Target: an IclR family transcriptional regulator

Target sequence: MAVKPLSGVSRALDVVEAVAAHQPVGVTELARLLGQDKSAVQRSLVTLHASKWIRPVDDPQGGRVGRWELSTRPLVIAAESRRRSGLLIHARPMLQELSEQTGETVILAVADDDRIVSVDVVESRRMVRTAPRPGMVFPPATSAAGIALFAAMPDGEAARYGVEPDEPSFAAELERTRRRGWSLNAGAVQAGATSIGAAVLDVDRRPIAALVLSAPSDRLGPDQYQRAGEQVAAAAATLGGTAVY

Starting binder sequence: MSRRSRLLPPRYEVRVGADTATVYAGDEVFEIPVADLREILREHGEDAKLAEGQVVRLDLAPRR

The predicted pose of the binder on its target:
Amino acid sequence: MAVKPLSGVSRALDVVEAVAAHQPVGVTELARLLGQDKSAVQRSLVTLHASKWIRPVDDPQGGRVGRWELSTRPLVIAAESRRRSGLLIHARPMLQELSEQTGETVILAVADDDRIVSVDVVESRRMVRTAPRPGMVFPPATSAAGIALFAAMPDGEAARYGVEPDEPSFAAELERTRRRGWSLNAGAVQAGATSIGAAVLDVDRRPIAALVLSAPSDRLGPDQYQRAGEQVAAAAATLGGTAVY
Amino acid sequence: MSRRSRLLPPRYEVRVGADTATVYAGDEVFEIPVADLREILREHGEDAKLAEGQVVRLDLAPRR
């Protein structure tokens, strides 16, 4: 007998990811988001709460009952995963150095199957700064992270992420990124935020991560793009040259 | 004025609207005029533009 996935477990995992993305969130909205009936979602929520993956969010002053948020259990699991990652351990000093040199926020992103995900962030020491967070999912076609990764991948790989390869703005930025070694997003993901990315390549020239500089646009304008791009690309190249797999 | 600032989380997420900014401070959400927020930042030596639609992290306590 071939072993098949347990559909109930798969559905509960879909629910925990929907809670993570939309918290605080109730059963009715979750059912709509997931295309599942309300009673099935409720059983998943009860299971996730009993196993301490989610907890109820109540306003002591009379807020609505029945909304959910992540508990701390996912954080503990993620911290253990981070502690064992060679990429994250080796990348952290480079993220810190680039952030010190530029004064801005630096992000490490990875391709995760069909998503591009922030896995580490070194925040700018400036009082006002962009607000990326670990676990943030980047739009694949428009983000500096996505374009930097795709520029280092074989043609056609972007389609796995739902990217239309012939969309003119994506195709144009992809070509610029291949030529100059760094990608640019000026306001297309978040208004007033500019990001510059470069792929971290392993010894076989395969992308293993993207290094992204992120700043408020008033601190990273067009006259700075070339210098910032060169700094990000150089840091990514150094990290790829020292990465241990 | 109250000394309540030390009772708030040391960092905020701010979503800048046209005339008002929405401030997320731990469990609380409140609105402040963008002009007032700019003045507070200037008092702390920060010359931020705070463009409409911008989302920023803000730290009014000294970072360590």

Every structure and effect described here is a computed prediction, with nothing measured in a lab.

## Step 1: R57S and L58Q

Problem: Do R57S and L58Q make the binder less effective at binding the target?

Solution: Yes, predicted binding is weaker, so the starting sequence remains the working design. In the binder's fourth strand, R57 forms a salt bridge with target E123, pairs backbones with target R129 and hydrogen bonds to the backbone of target A131. Its neighbour L58 rests against target M127. The variant cannot be placed reliably, so its contacts are unknown, and either change could be responsible.

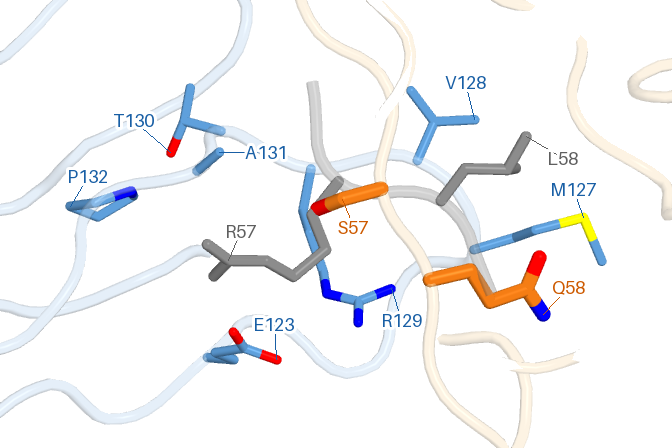
R57S and L58Q laid onto the earlier design's pose, with old side chains gray, new ones orange and target residues, including E123, M127, R129 and A131, blue. Throughout, dashed lines are the polar contacts of just the one model drawn; a bond that most other predictions lack is treated as absent in the text.

## Step 2: K49R and V56Q

Problem: Could K49R and V56Q boost the binder's predicted affinity?

Solution: No, they are expected to reduce it, and both are dropped. Binder K49, in a loop, lies against target D218 and makes a backbone hydrogen bond to it. Binder V56, in the fourth strand, sits against target V128 and R129. No dependable pose emerges for the variant. A longer, polar glutamine may fit poorly beside the target's valine, though this step does not separate the changes.

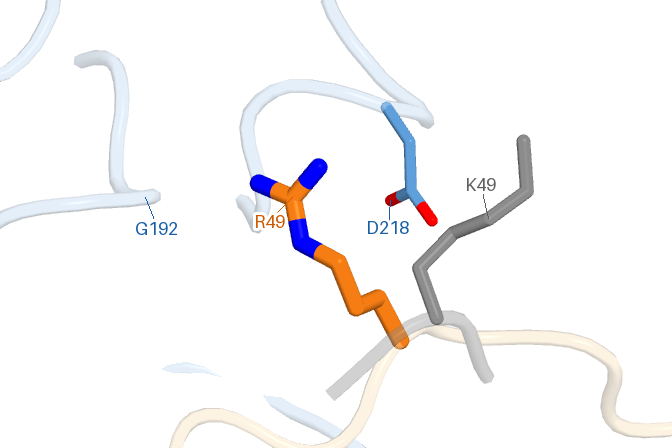
K49R with target G192 and D218.

## Step 3: R57E and L58I

Problem: A colleague expects the variant with R57E and L58I to bind more poorly than the working design. Is that so?

Solution: No, it is predicted to bind more strongly, and both changes are kept. Binder E57 retains the backbone pairing with target R129. It gives up the salt bridge to target E123, now a nearby like charge, but forms bridges to target R129 and R133. Binder I58 only grazes target M127 and V128, while binder D59 settles against target R129. An acid plausibly suits these arginines, although I58 may share the credit.

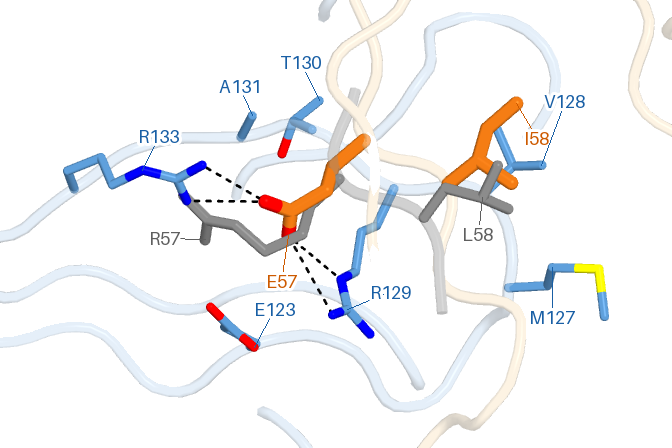
R57E and L58I with target E123, M127, V128, R129 and R133.

## Step 4: K49Y and R64Y

Problem: Can you tell whether K49Y and R64Y damage the interface?

Solution: Predicted binding holds about level, and the working design stays as it is. Binder Y49 still leans on target D218 but lacks the backbone hydrogen bond. At the binder's tail, R64 brushes target R125, whereas Y64 finds no lasting partner. Binder E57 also gains packing against target R129. These small shifts may cancel or simply matter little.

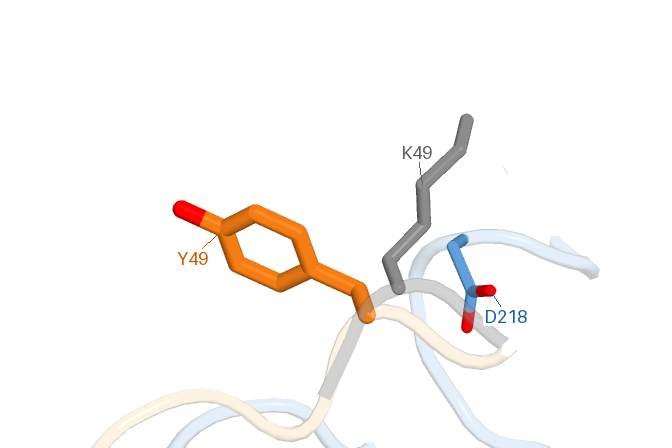
K49Y with target D218.

## Step 5: E52D and P62A

Problem: Do E52D and P62A render the binder less effective?

Solution: No, it is modelled as more effective, and both changes join the working design. Neither binder loop residue has a steady target contact beforehand. Now D52 lightly touches target A191, and A62 lies against target M127. Elsewhere, binder E13 gains a salt bridge to target R133. The added nonpolar contact and charge pair could both help, but neither change can be credited alone.

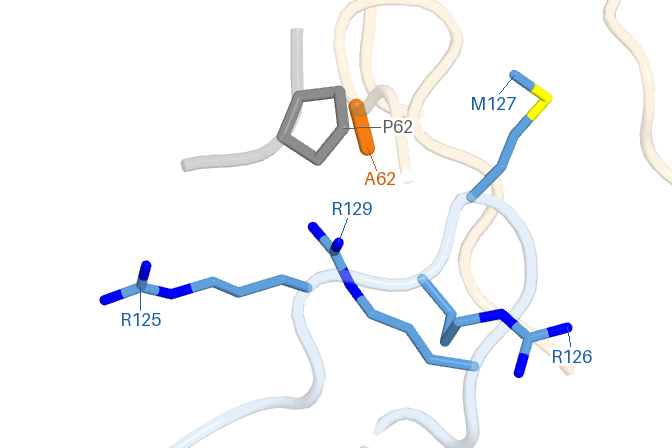
P62A with target R125, R126, M127 and R129.

## Step 6: A61P

Problem: Could A61P boost the computed affinity for the target?

Solution: Yes, binding is predicted to improve, and P61 is carried forward. The contacts do not explain why: neither alanine nor proline at this binder loop position steadily touches the target here, and binder D59 loses its packing against target R129. Proline restricts backbone motion, so it may steady the segment just after the fourth strand.

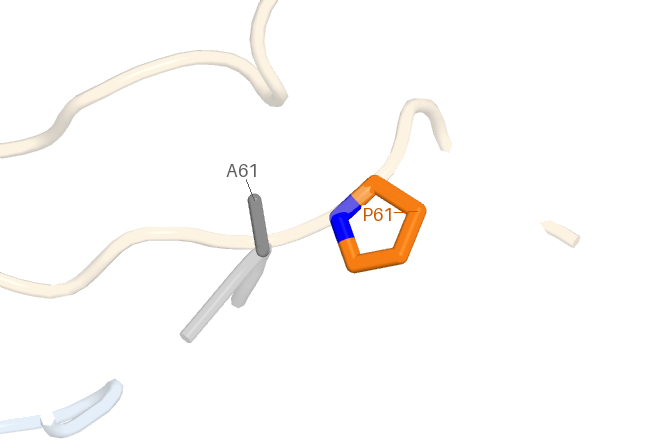
A61P, with the old binder laid onto the new pose and no target residue close enough to draw.

## Step 7: K49L

Problem: Is a colleague justified in expecting K49L to weaken binding?

Solution: Yes, the prediction agrees, and the working design keeps K49. In this binder loop, leucine preserves both the backbone hydrogen bond and the packing with target D218, and binder P61 even gains contact with target M127. The contacts leave the decline unexplained. A wholly nonpolar side chain may be less suitable beside the target's aspartate.

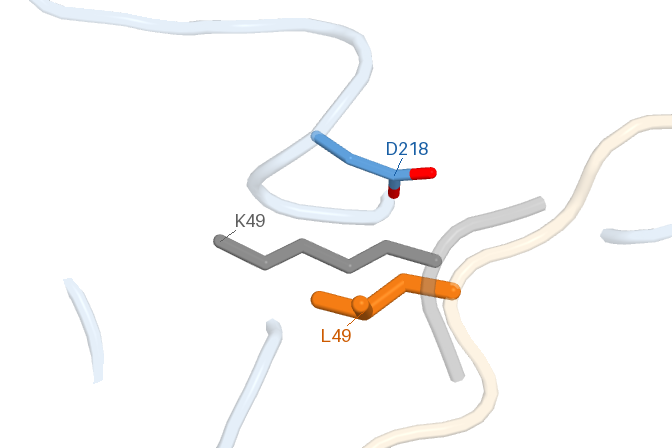
K49L with target D218.

## Step 8: R11T and K49R

Problem: Would you say that R11T and K49R harm the interface?

Solution: No, binding is expected to hold, though neither change is adopted. In the binder's first strand, R11 bridges to target E123 but sits near the like charge of target R129. T11 merely skims that arginine, so losing an attraction and a repulsion may balance out. Binder R49 keeps the contacts with target D218. Its tolerance here points to V56Q as the likelier cause in step 2.

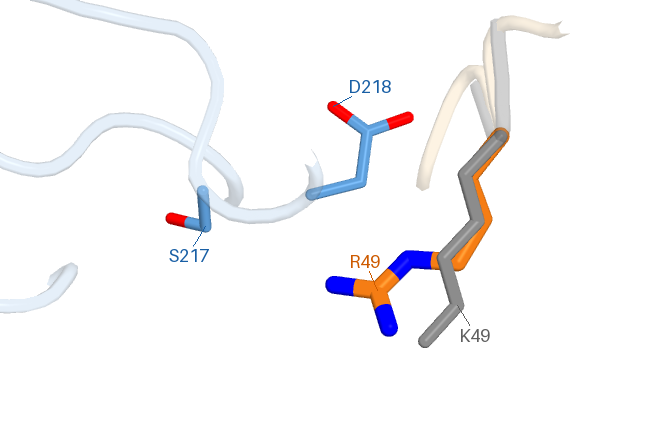
K49R with target S217 and D218.

## Step 9: H44R

Problem: Does H44R leave the binder less able to bind the target?

Solution: Yes, predicted binding is far weaker, and H44 stays. Both histidine and arginine, in the binder's first helix, rest against target M127, so no lost contact accounts for the drop. A compact ring may suit the nonpolar methionine much better than a long, charged chain, especially on a target loop already rich in arginine.

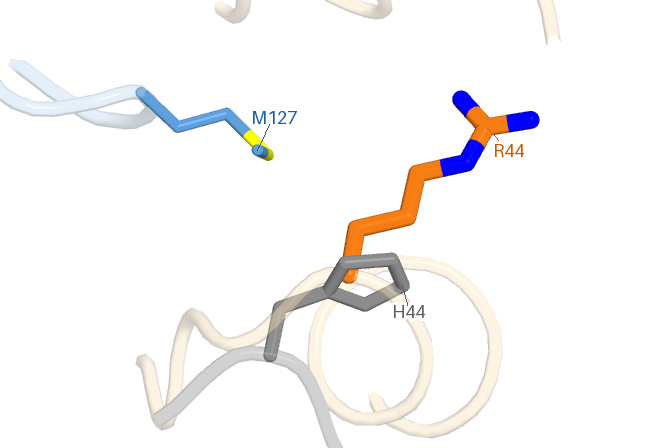
H44R with target M127.

## Step 10: V55D

Problem: Might V55D strengthen the predicted binding?

Solution: No, it is computed to weaken it, and V55 is retained. Either side chain at this position in the binder's fourth strand lies against target Q190, so the contacts offer no clear reason. Valine favors strand geometry, whereas aspartate is a poor strand former and costly to shield from water. Either property could contribute.

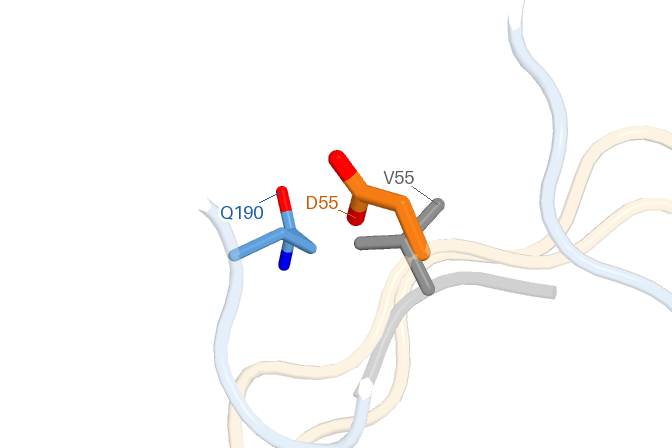
V55D with target Q190.

## Step 11: P10G

Problem: A colleague predicts that the P10G variant binds more poorly than the working design. Do you agree?

Solution: No, modelled binding is stronger, and G10 enters the working design. Neither residue at this position in the binder's first strand holds a contact with the target. Elsewhere, binder P61 comes to rest on target M127, while binder I58 loses contact with target V128. The benefit seems indirect, perhaps because glycine lets the backbone settle differently.

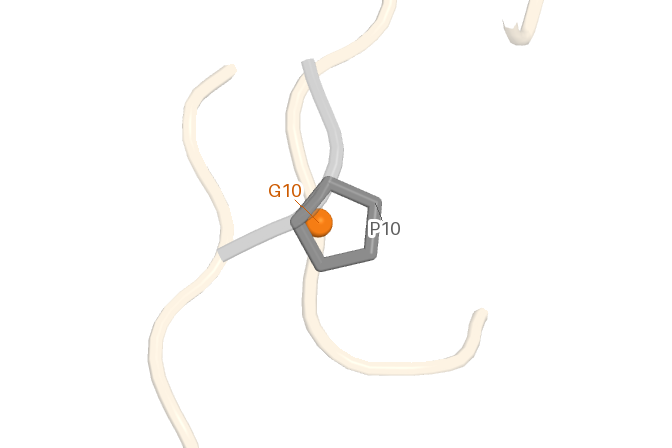
P10G, with no target residue near enough to show.

## Step 12: Q54E

Problem: Can you judge whether Q54E damages the interface?

Solution: Predicted binding suffers, and the change is set aside. Binder Q54, in the fourth strand, sits against target G192 and hydrogen bonds to its backbone. E54 keeps the packing but loses the bond. Glutamine's amide can donate a hydrogen bond and charged glutamate cannot, which probably explains why such similar shapes fare differently.

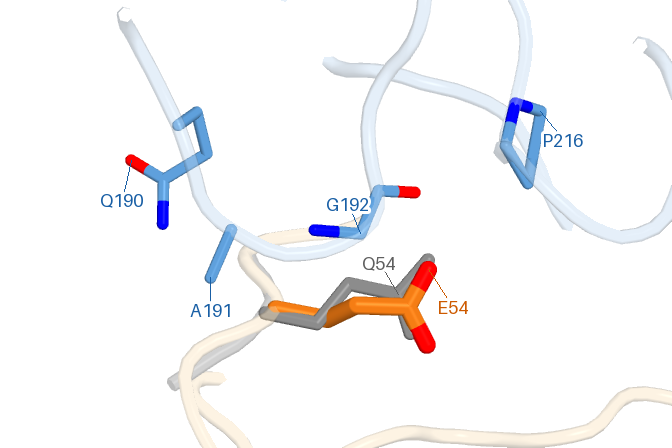
Q54E with target Q190, A191, G192 and P216.

## Step 13: L60Q and P61I

Problem: Do L60Q and P61I make the binder less effective?

Solution: Yes, it is predicted to be much less effective, and neither is kept. At the end of the binder's fourth strand, L60 and Q60 alike make only glancing contact with target M127. In the following loop, I61 loses the packing that P61 has with that methionine. Lost packing, lost proline rigidity or a fold unsettled by glutamine could each play a part.

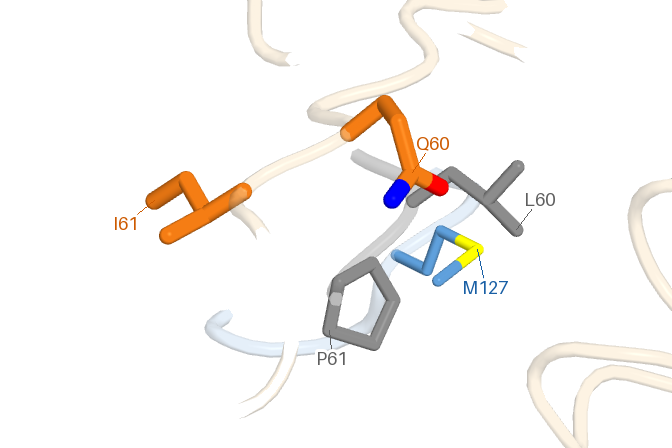
L60Q and P61I with target M127.

## Step 14: K49D and E57D

Problem: Could K49D and E57D raise the expected affinity?

Solution: No, computed binding stays level, and the working design is unchanged. Binder D49 keeps its contacts with target D218 despite their like charges, so lost positive charge alone is unlikely to explain step 7. Binder E57 by now bridges only to target R129. D57 bridges to target R133 instead, adds packing on target A131 and preserves the backbone pairing. Either acid appears able to find an arginine.

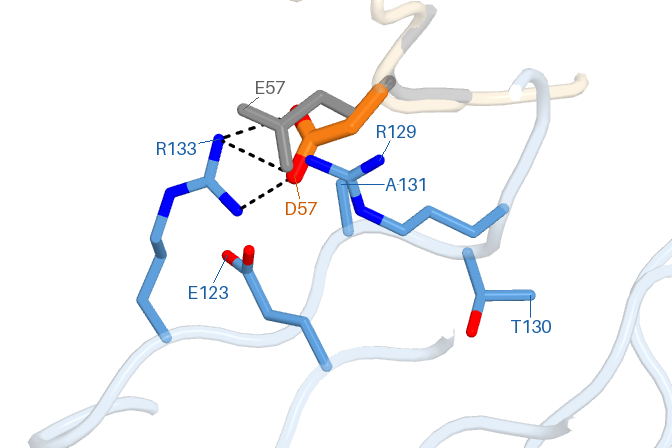
E57D with target E123, R129, A131 and R133.

## Step 15: R11L and E46D

Problem: Is it true, as a colleague expects, that R11L and E46D give poorer binding?

Solution: No, predicted binding is comparable, and the working design keeps R11 and E46. Binder L11 loses both the bridge to target E123 and the like charge near target R129. In the loop after the binder's helix, the shorter D46 still lies against target M127 and V128 but lacks the salt bridges to target R126 and R219. Those bridges seem dispensable, unless R11L offsets their loss.

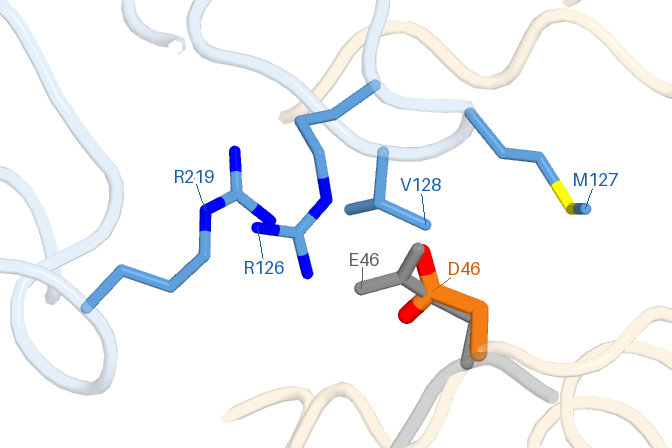
E46D with target R126, M127, V128 and R219.

## Step 16: L41W

Problem: Would you expect L41W to damage the interface?

Solution: Yes, modelled binding suffers greatly, so L41 remains. From the binder's helix, tryptophan touches target M127 and V128 just as leucine does, but its surroundings shift. Binder E46 loses its bridges to target R126 and R219 and its contact with target V128, instead leaning on R126 and hydrogen bonding to the M127 backbone. Binder V55 gains a backbone hydrogen bond to target Q190. Since step 15 tolerates losing those bridges, crowding by the bulky ring is the likelier cause.

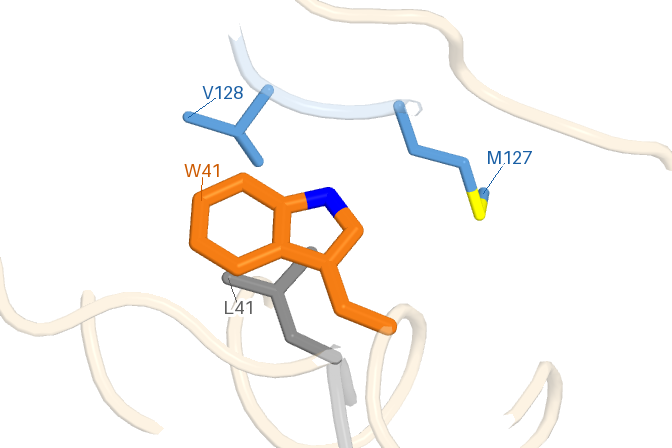
L41W with target M127 and V128.

## Step 17: D59S

Problem: Does D59S render the binder less effective?

Solution: No, it is predicted to be about equally effective, and D59 stays. In the binder's fourth strand, D59 pairs backbones with target M127 and forms a salt bridge to target R129. S59 keeps the pairing and hydrogen bonds to that arginine, while binder I58 regains contact with target V128. A small polar side chain appears sufficient here.

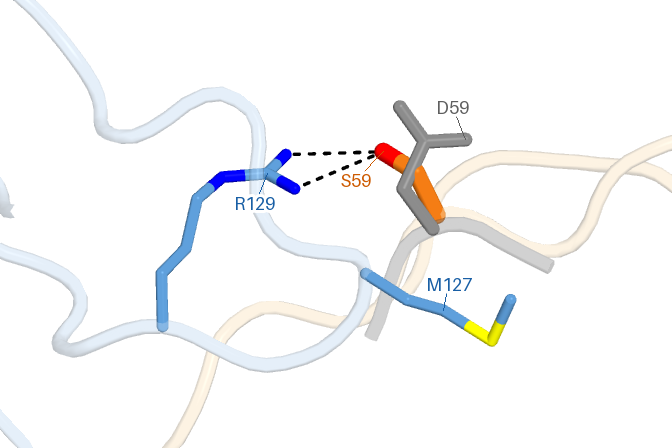
D59S with target M127 and R129.

## What the target wants

The best design carries P10G, E52D, R57E, L58I, A61P and P62A. It is predicted to bind far better than the start, with a confidently modelled interface.

Final binder sequence: MSRRSRLLPGRYEVRVGADTATVYAGDEVFEIPVADLREILREHGEDAKLADGQVVEIDLPARR

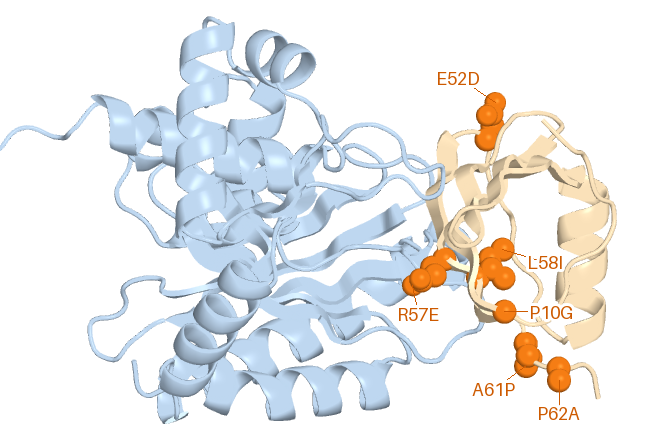
The whole final complex, with the target pale blue, the binder pale orange and side chains that differ from the start as orange spheres.

The predictions favor a binder strand whose positions 57 and 59 pair backbones with target R129 and M127. An acid at 57 suits the nearby target arginines, while 59 accepts aspartate or serine. Around target M127 and V128, they favor close packing by binder L41, H44, E46, A48, V56 and P61. Toward target Q190 and G192, the binder uses the backbone of G53, an amide at 54 and valine at 55. Glycine at binder position 10 appears to help indirectly.

Binder positions 11, 46 and 49 show some latitude in paired changes, although leucine at 49 is disfavored. The predictions argue most strongly against tryptophan at 41, arginine at 44 and L60Q with P61I. They also disfavor acids at 54 or 55, and the paired changes that put glutamine in place of the nonpolar side chains at 56 or 58.